# Sequence changes in a minibinder against a penicillin-binding C-terminal domain

The surface covered by the binder consists mainly of β-strands of the target, a penicillin-binding C-terminal domain-containing protein from a Candidatus Rokubacteria bacterium. It offers exposed backbone, arginine side chains and a tryptophan beside a stretch of small residues.

Target sequence: MGTVSPLDRDRARARLAPERQPRPSRLTVTIEQAETLIRLRVNGARTPTRLYLYVDGDLADMWVDVEASYDASNGRLAPGRHAVTARAVDALGRWAGASTIVER

Starting binder, 82 residues: NYLVDAKLEFIPEVVEELKDESEAIKFIVTVREKDANEPTTKRLTKKEAIKYIKKHSDAESQEVVIIDKNGEEDSFSFNRNQ

Predicted complex (target, then binder):
Amino acid sequence: MGTVSPLDRDRARARLAPERQPRPSRLTVTIEQAETLIRLRVNGARTPTRLYLYVDGDLADMWVDVEASYDASNGRLAPGRHAVTARAVDALGRWAGASTIVER
Amino acid sequence: NYLVDAKLEFIPEVVEELKDESEAIKFIVTVREKDANEPTTKRLTKKEAIKYIKKHSDAESQEVVIIDKNGEEDSFSFNRNQ
């Protein structure tokens, strides 16, 4: 830890990738249904985080947050089975996603 | 902007959308079959991962961790039941 020579500094600079950092927690997305609410949560994210919800292939909503709720009541979703997909991207540019089938 | 087909083939389409800019070098694919006691995890190339995921489209769950050249991980999952 003593004096750093110019050569040592040059070697360190040459060996380090500009974007290498300690690995953060793995980015994950979860989807839960509670009655008419579809709840989304992003774990392991560096903020700001963008969160997108798709229902049956169509973008239904988006947020800048690690938590969100989507109210599927009142004509938003027809009765029956729906494919629900959430995708998130965090401040490090990492993507994660999850998909499930929800019954309305 | 990624547009994701939210139908039951979400994971294969995400993997196929990873073009040269992702530079993914490794795919860790975990599949739990219906009624299986344990999941199966494989480390695969992109082409192998797509084939394996599609082969197991009826699985109870699938997970893909995609690792790029810098060691960054993208994680995608499908669970038939929440």

In the starting model, the binder's fourth strand pairs with the target backbone at Gly97 and Ser99. Binder Phe76 rests on target Trp95, Ala96 and Gly97, while binder Glu73 and Glu17 form salt bridges with target Arg26 and Arg87, respectively.

All structures are computed, and every statement about binding is a prediction from a modeled interface, not a measurement. Each round makes changes to the binder and compares the result with the parent sequence, the best design up to that point.

## Round 1

Glutamate in place of Leu3, with phenylalanine in place of Gln82, is predicted to weaken binding greatly. Leu3 has no stable contact, whereas Gln82 hydrogen-bonds to target Gln33 and lies against Thr100. Phenylalanine cannot make that bond, a possible cause, but the variant cannot be placed reliably on the target.

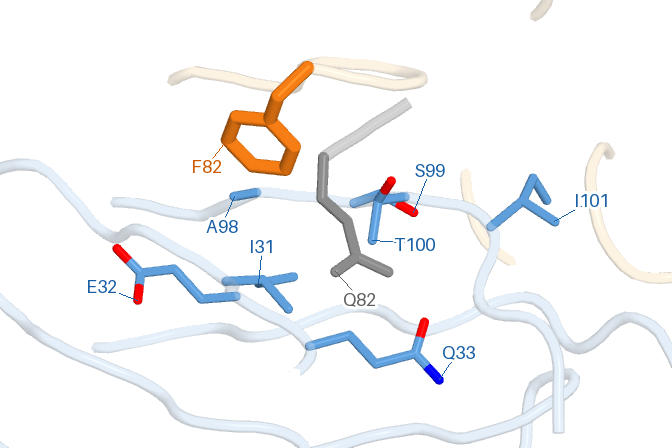
Phenylalanine in place of Gln82 near target Gln33 and Thr100, with the old side chain gray, the new one orange and target residues blue. Dashes in these pictures mark polar contacts in a single prediction; only those that persist from model to model count as bonds in the text.

## Round 2

Glutamine in place of Asp74, with glutamate in place of Ser75, is predicted to strengthen binding greatly. Both sit in the fourth strand. Gln74 gives up the aspartate's hydrogen bond to the target Trp95 backbone but lies against both Arg94 and Trp95. Glu75 keeps the serine's contacts, adds a salt bridge to target Arg26, touches Thr28 and pairs with the Leu27 backbone.

The binder shifts, and its Glu72 now engages target Pro24, Ser25 and Arg94, while its Phe78 leaves Thr100. Charge complementarity and pairing along both edges of the strand plausibly explain the gain, though neither change can be credited alone. This variant becomes the parent sequence.

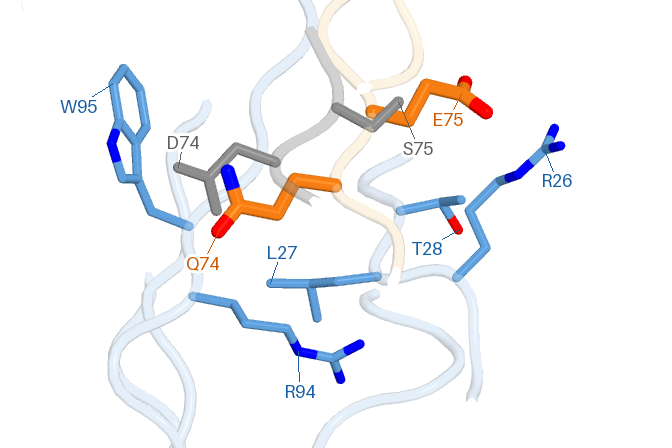
Glutamine in place of Asp74 and glutamate in place of Ser75, with target Arg26, Leu27, Thr28, Arg94 and Trp95.

## Round 3

With glutamine in place of Lys7 and lysine in place of Arg80, predicted binding is much weaker. In the parent sequence, loop residue Lys7 rests on target Ala83, and Arg80 only grazes Ile101. These modest contacts do not explain why the model finds no dependable arrangement for the variant.

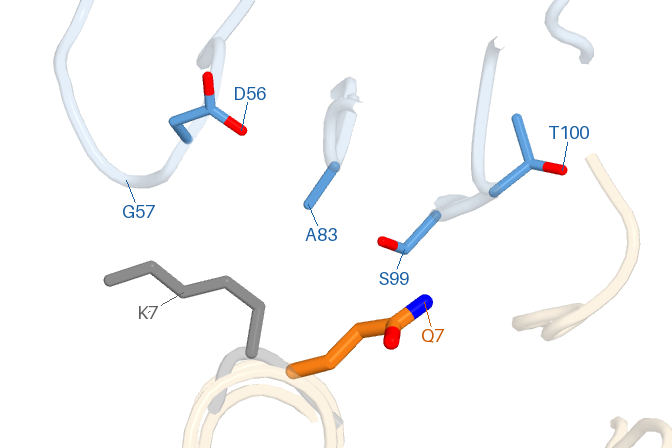
Glutamine in place of Lys7, overlaid on the parent pose near target Asp56 and Ala83.

## Round 4

Asparagine in place of Asp5, glycine in place of Glu9 and aspartate in place of Glu72 leave predicted binding essentially unchanged. Loop positions 5 and 9 make no lasting contact before or after. The shorter Asp72 loses the glutamate's salt bridges to target Arg46 and Arg94 and its hydrogen bond to Ser25, and the binder's Glu73 backbone releases Arg94. These contacts appear dispensable here. The parent sequence is kept.

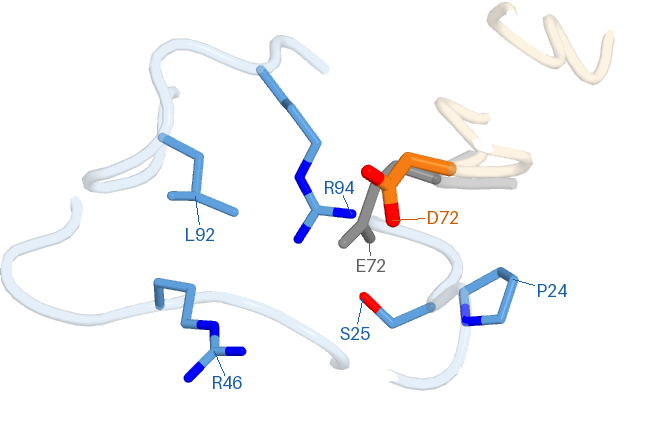
Aspartate in place of Glu72, with target Pro24, Ser25, Arg46 and Arg94.

## Round 5

Histidine in place of Asn1, isoleucine in place of Val65 and tyrosine in place of Phe76 are together predicted to weaken binding. Position 1 stays out of contact, and Ile65, in the third strand, rests on target Arg26 as valine does. Tyr76 keeps the ring's contacts and adds a hydrogen bond to the target Trp95 backbone. However, binder Glu72 leaves Pro24 and binder Glu73 releases Arg94, so accommodating the hydroxyl may disturb the strand.

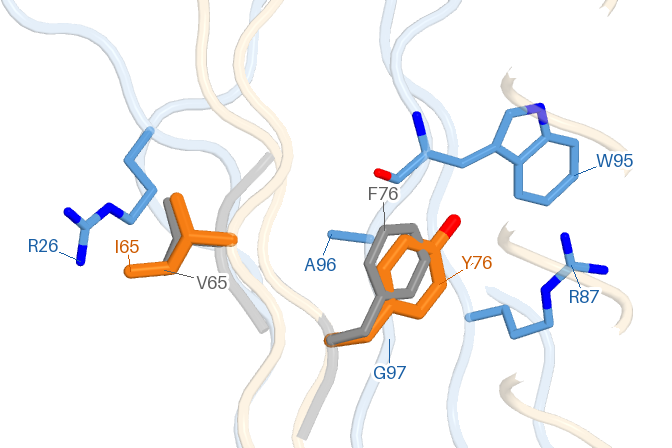
Isoleucine in place of Val65 and tyrosine in place of Phe76, with target Arg26, Trp95, Ala96 and Gly97.

## Round 6

A large loss of binding is predicted for tyrosine in place of Phe10 with methionine in place of Arg80. The variant has no trustworthy placement. From its loop, Phe10 lies on target Ala98 and Ser99, where a hydroxyl might fit poorly. Methionine also removes the charge at position 80, so the cause is unresolved.

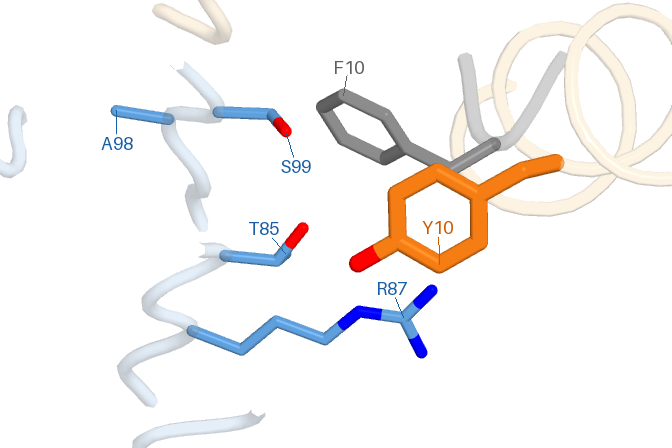
Tyrosine in place of Phe10, overlaid on the parent pose near target Ala98 and Ser99.

## Round 7

Predicted binding holds about level with asparagine in place of Pro12 and aspartate in place of Glu72. Position 12, in the first helix, has no persistent contact either way. This time Asp72 retains the links to target Ser25 and Arg94 but loses Pro24 and Arg46, and binder Glu73 again releases Arg94. Either acid seems adequate, and the parent sequence stays.

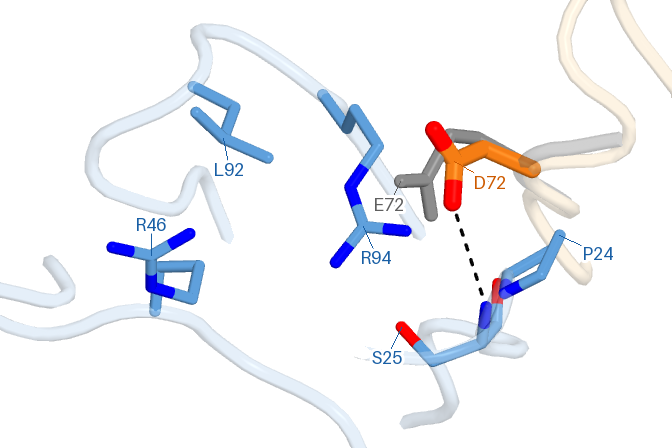
Aspartate in place of Glu72, beside target Ser25, Arg46 and Arg94.

## Round 8

Isoleucine in place of Gln74, with asparagine in place of Phe76, is predicted to weaken binding sharply. Both original residues lie against target Trp95, and the variant cannot be positioned with confidence. Asparagine lacks the ring that covers target Ala96 and Gly97, and branched isoleucine may not reproduce the glutamine's reach along Arg94.

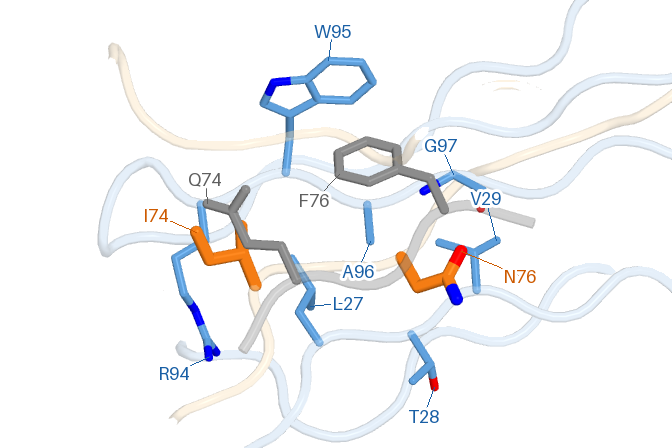
Isoleucine in place of Gln74 and asparagine in place of Phe76, overlaid on the parent pose with target Arg94 to Gly97.

## Round 9

For asparagine in place of Asp5 and arginine in place of Lys7, the prediction is far weaker binding. No reliable complex emerges. Asn5 is tolerated in round 4, so suspicion falls on position 7, although its contact with target Ala83 does not show why another positive residue would be unsuitable.

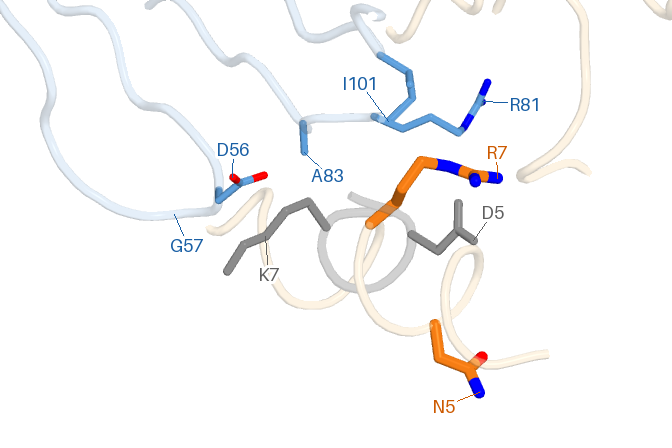
Asparagine in place of Asp5 and arginine in place of Lys7, near target Asp56, Arg81 and Ala83.

## Round 10

Tyrosine in place of Phe76, with aspartate in place of Asn79, is predicted to weaken binding. Asp79 preserves the backbone bonds to target Ser99 and Thr100, and Tyr76 again bonds to Trp95. Binder Leu3 gains contact with target Ala83, but binder Glu72 and Glu73 lose hydrogen bonds to Ser25 and Arg94, respectively. Tyrosine is shared with round 5, which suggests, without isolating it, that the hydroxyl is unhelpful.

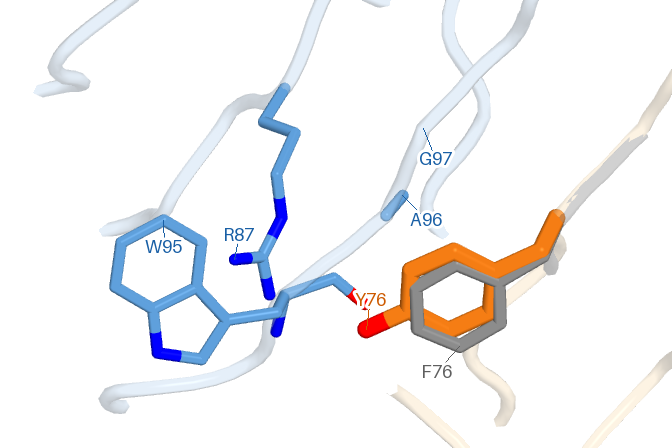
Tyrosine in place of Phe76, with the parent binder overlaid on the new pose near target Arg87 and Trp95 to Gly97.

## Round 11

Aspartate in place of Glu73 and isoleucine in place of Gln82 bring a steep fall in predicted binding. The variant's position is uncertain. Gln82 now only brushes the target, whereas Glu73 pairs with the target backbone at Ser25 and Leu27 and forms a salt bridge with Arg26. Aspartate keeps the charge but is shorter and less suited to strands, which may matter here.

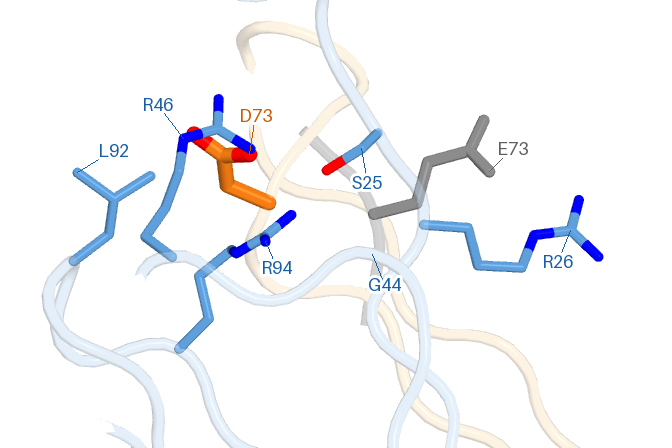
Aspartate in place of Glu73, overlaid on the parent pose with target Ser25, Arg26 and Arg94.

## Round 12

Binding is predicted to weaken greatly with arginine in place of Lys7 and isoleucine in place of Arg80. Again the model cannot settle on a complex. Both positions recur in much weaker variants, but their light contacts with target Ala83 and Ile101 offer no clear reason.

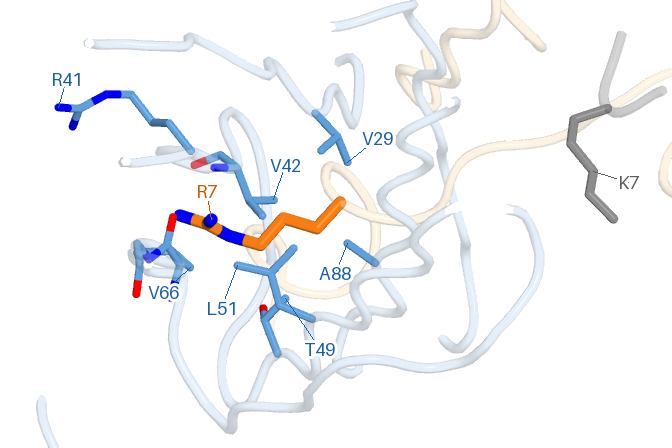
Arginine in place of Lys7, overlaid on the parent pose, with target residues including Arg41, Leu51 and Glu67.

## Round 13

Lysine in place of Glu75, with arginine in place of Phe76, is predicted to weaken binding severely. No credible placement is found. Lysine puts a positive charge where glutamate pairs with target Arg26, and arginine replaces the ring on Trp95 to Gly97. Repulsion and lost packing are both plausible causes.

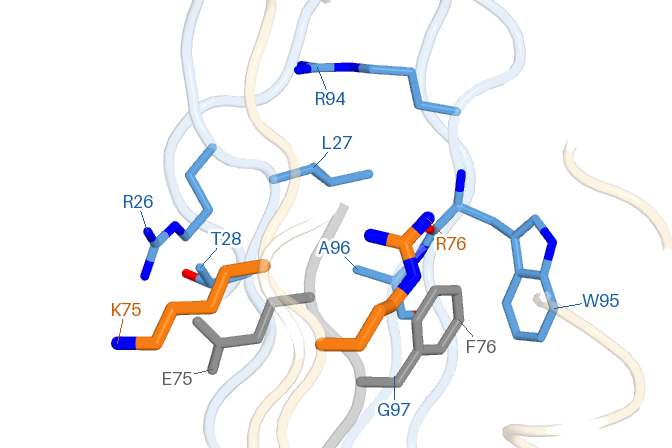
Lysine in place of Glu75 and arginine in place of Phe76, overlaid on the parent pose with target Arg26 and Trp95 to Gly97.

## Round 14

Histidine in place of Val4 and tyrosine in place of Glu73 give weaker predicted binding. His4 loses the valine's faint contacts with target Asp56 and Ala83. Tyr73 still lies on target Arg26 and pairs with Leu27, but loses the salt bridge and the bonds to Ser25 and Arg94. Binder Val65 and Glu75 no longer pack against Arg26. New salt bridges from binder Glu63 to Arg26 and Glu17 to Arg87 apparently do not compensate.

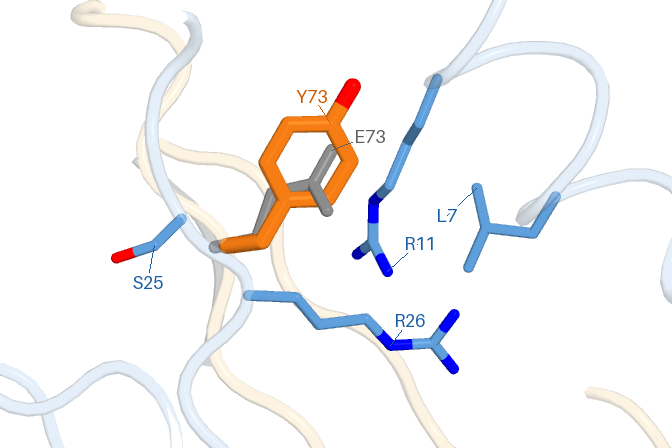
Tyrosine in place of Glu73, with the parent binder overlaid on the new pose near target Ser25 and Arg26.

## Round 15

Serine in place of Glu63, leucine in place of Phe78 and threonine in place of Asn79 are predicted to strengthen binding. Position 63, in the third strand, has no stable contact either way. Leu78 touches target Ser99 more lightly than phenylalanine, and Thr79 keeps the backbone bonds to Ser99 and Thr100. The contacts do not explain the gain, though threonine's preference for strands may help. All three changes enter the parent sequence.

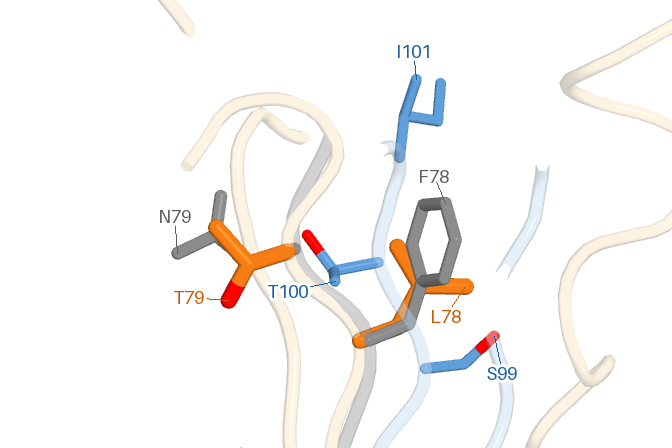
Leucine in place of Phe78 and threonine in place of Asn79, with target Ser99, Thr100 and Ile101.

## Round 16

With alanine in place of both Lys7 and Glu73, binding is predicted to weaken greatly. Position 7 exchanges its current contact, target Asp56, for a faint one with Ser99. Ala73 still touches target Arg26 but loses the salt bridge and its backbone bonds. The binder shifts, its Tyr2 and Leu3 gaining contacts as Val4 and Glu72 lose some. Together with rounds 11 and 14, this suggests that Glu73 helps anchor the strand.

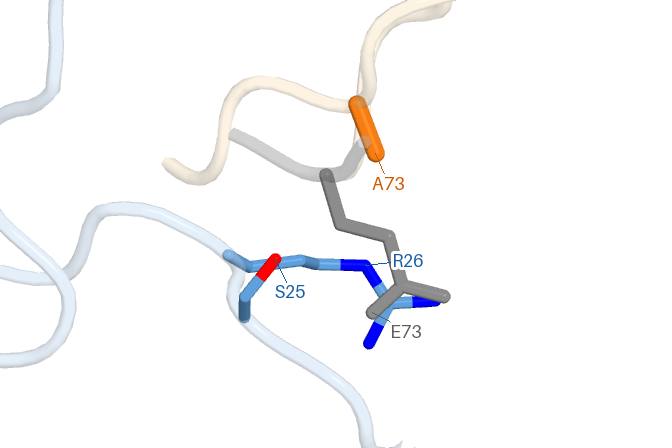
Alanine in place of Glu73, beside target Ser25 and Arg26.

## Round 17

Aspartate in place of Glu72, tryptophan in place of Gln74 and threonine in place of Glu75 make predicted binding far weaker. The variant cannot be docked with confidence. Asp72 is tolerated earlier, so the other changes are likelier causes. Tryptophan may crowd target Arg94 and Trp95, where Gln74 packs and now also hydrogen-bonds, and threonine cannot form the salt bridge to Arg26.

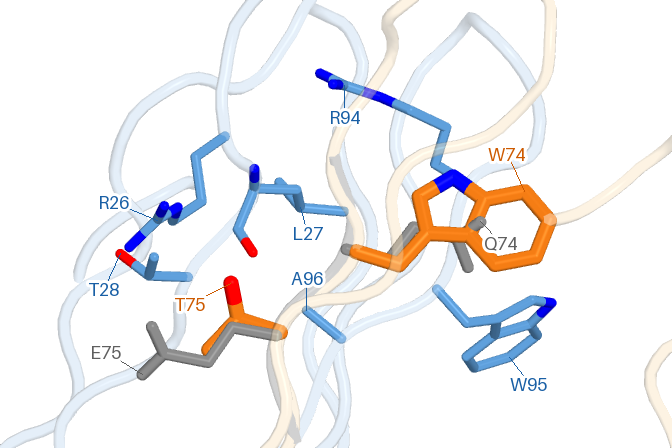
Tryptophan in place of Gln74 and threonine in place of Glu75, overlaid on the parent pose with target Arg26, Arg94 and Trp95.

## Round 18

Alanine in place of Glu17, with aspartate in place of Asn70, is predicted to strengthen binding. Helix position 17 has no lasting contact in either design, and loop position 70 only skims target Pro24 in both. The binder shifts: its Glu13 forms a salt bridge with target Arg87 and rests on Trp95, while its Val4 leaves Arg81 and His82. The benefit may therefore be indirect. Both changes are kept.

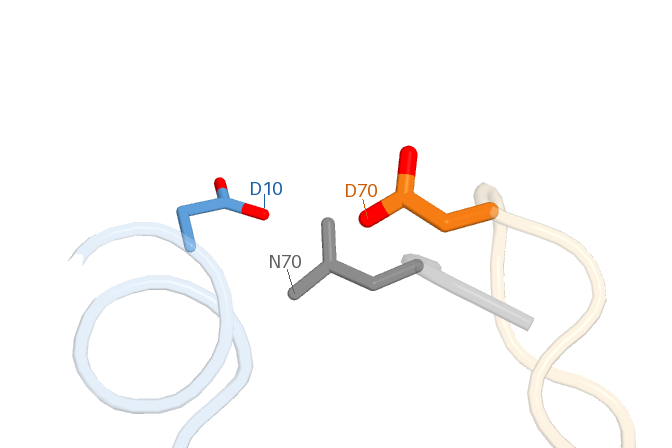
Aspartate in place of Asn70, with target Asp10.

## The best design and what the target favors

The round 18 variant is best overall, combining the changes from rounds 2, 15 and 18. Its interface is modeled with confidence, and its predicted binding is far stronger than the starting binder's.

Final sequence: NYLVDAKLEFIPEVVEALKDESEAIKFIVTVREKDANEPTTKRLTKKEAIKYIKKHSDAESQSVVIIDKDGEEQEFSLTRNQ

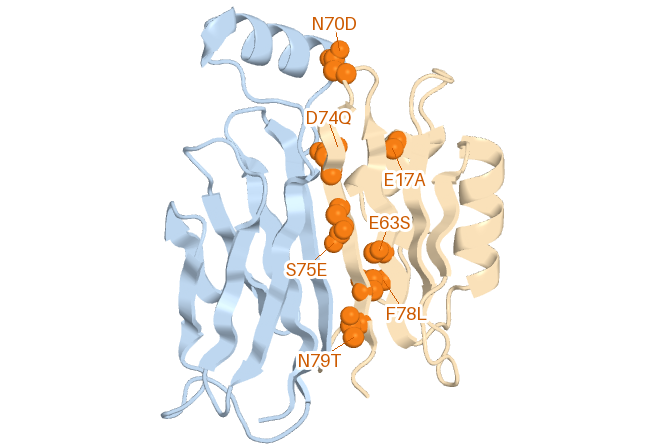
The final complex, with the target pale blue, the binder pale orange and side chains that differ from the start as orange spheres.

The predictions favor a binder strand, residues 72 to 79, that pairs with target Ser25 and Leu27 on one edge and Gly97 and Ser99 on the other. They favor glutamate at binder positions 73 and 75 beside target Arg26, although only Glu73 retains its salt bridge in the final model. Either acid serves at 72, near target Arg46 and Arg94. Glutamine at 74 and phenylalanine at 76 suit the surface around target Trp95, which binder Glu13 also touches while pairing with Arg87. Leucine at 78 and threonine at 79 fit the strand's far end.

The predictions disfavor replacing Glu73, adding positive charge at 75 and 76, putting branched or bulky hydrophobic residues at 74, and making position 76 more polar. Binder Lys7, Phe10, Arg80 and Gln82 also seem best left alone. Because every change is tested alongside others, these preferences remain inferences.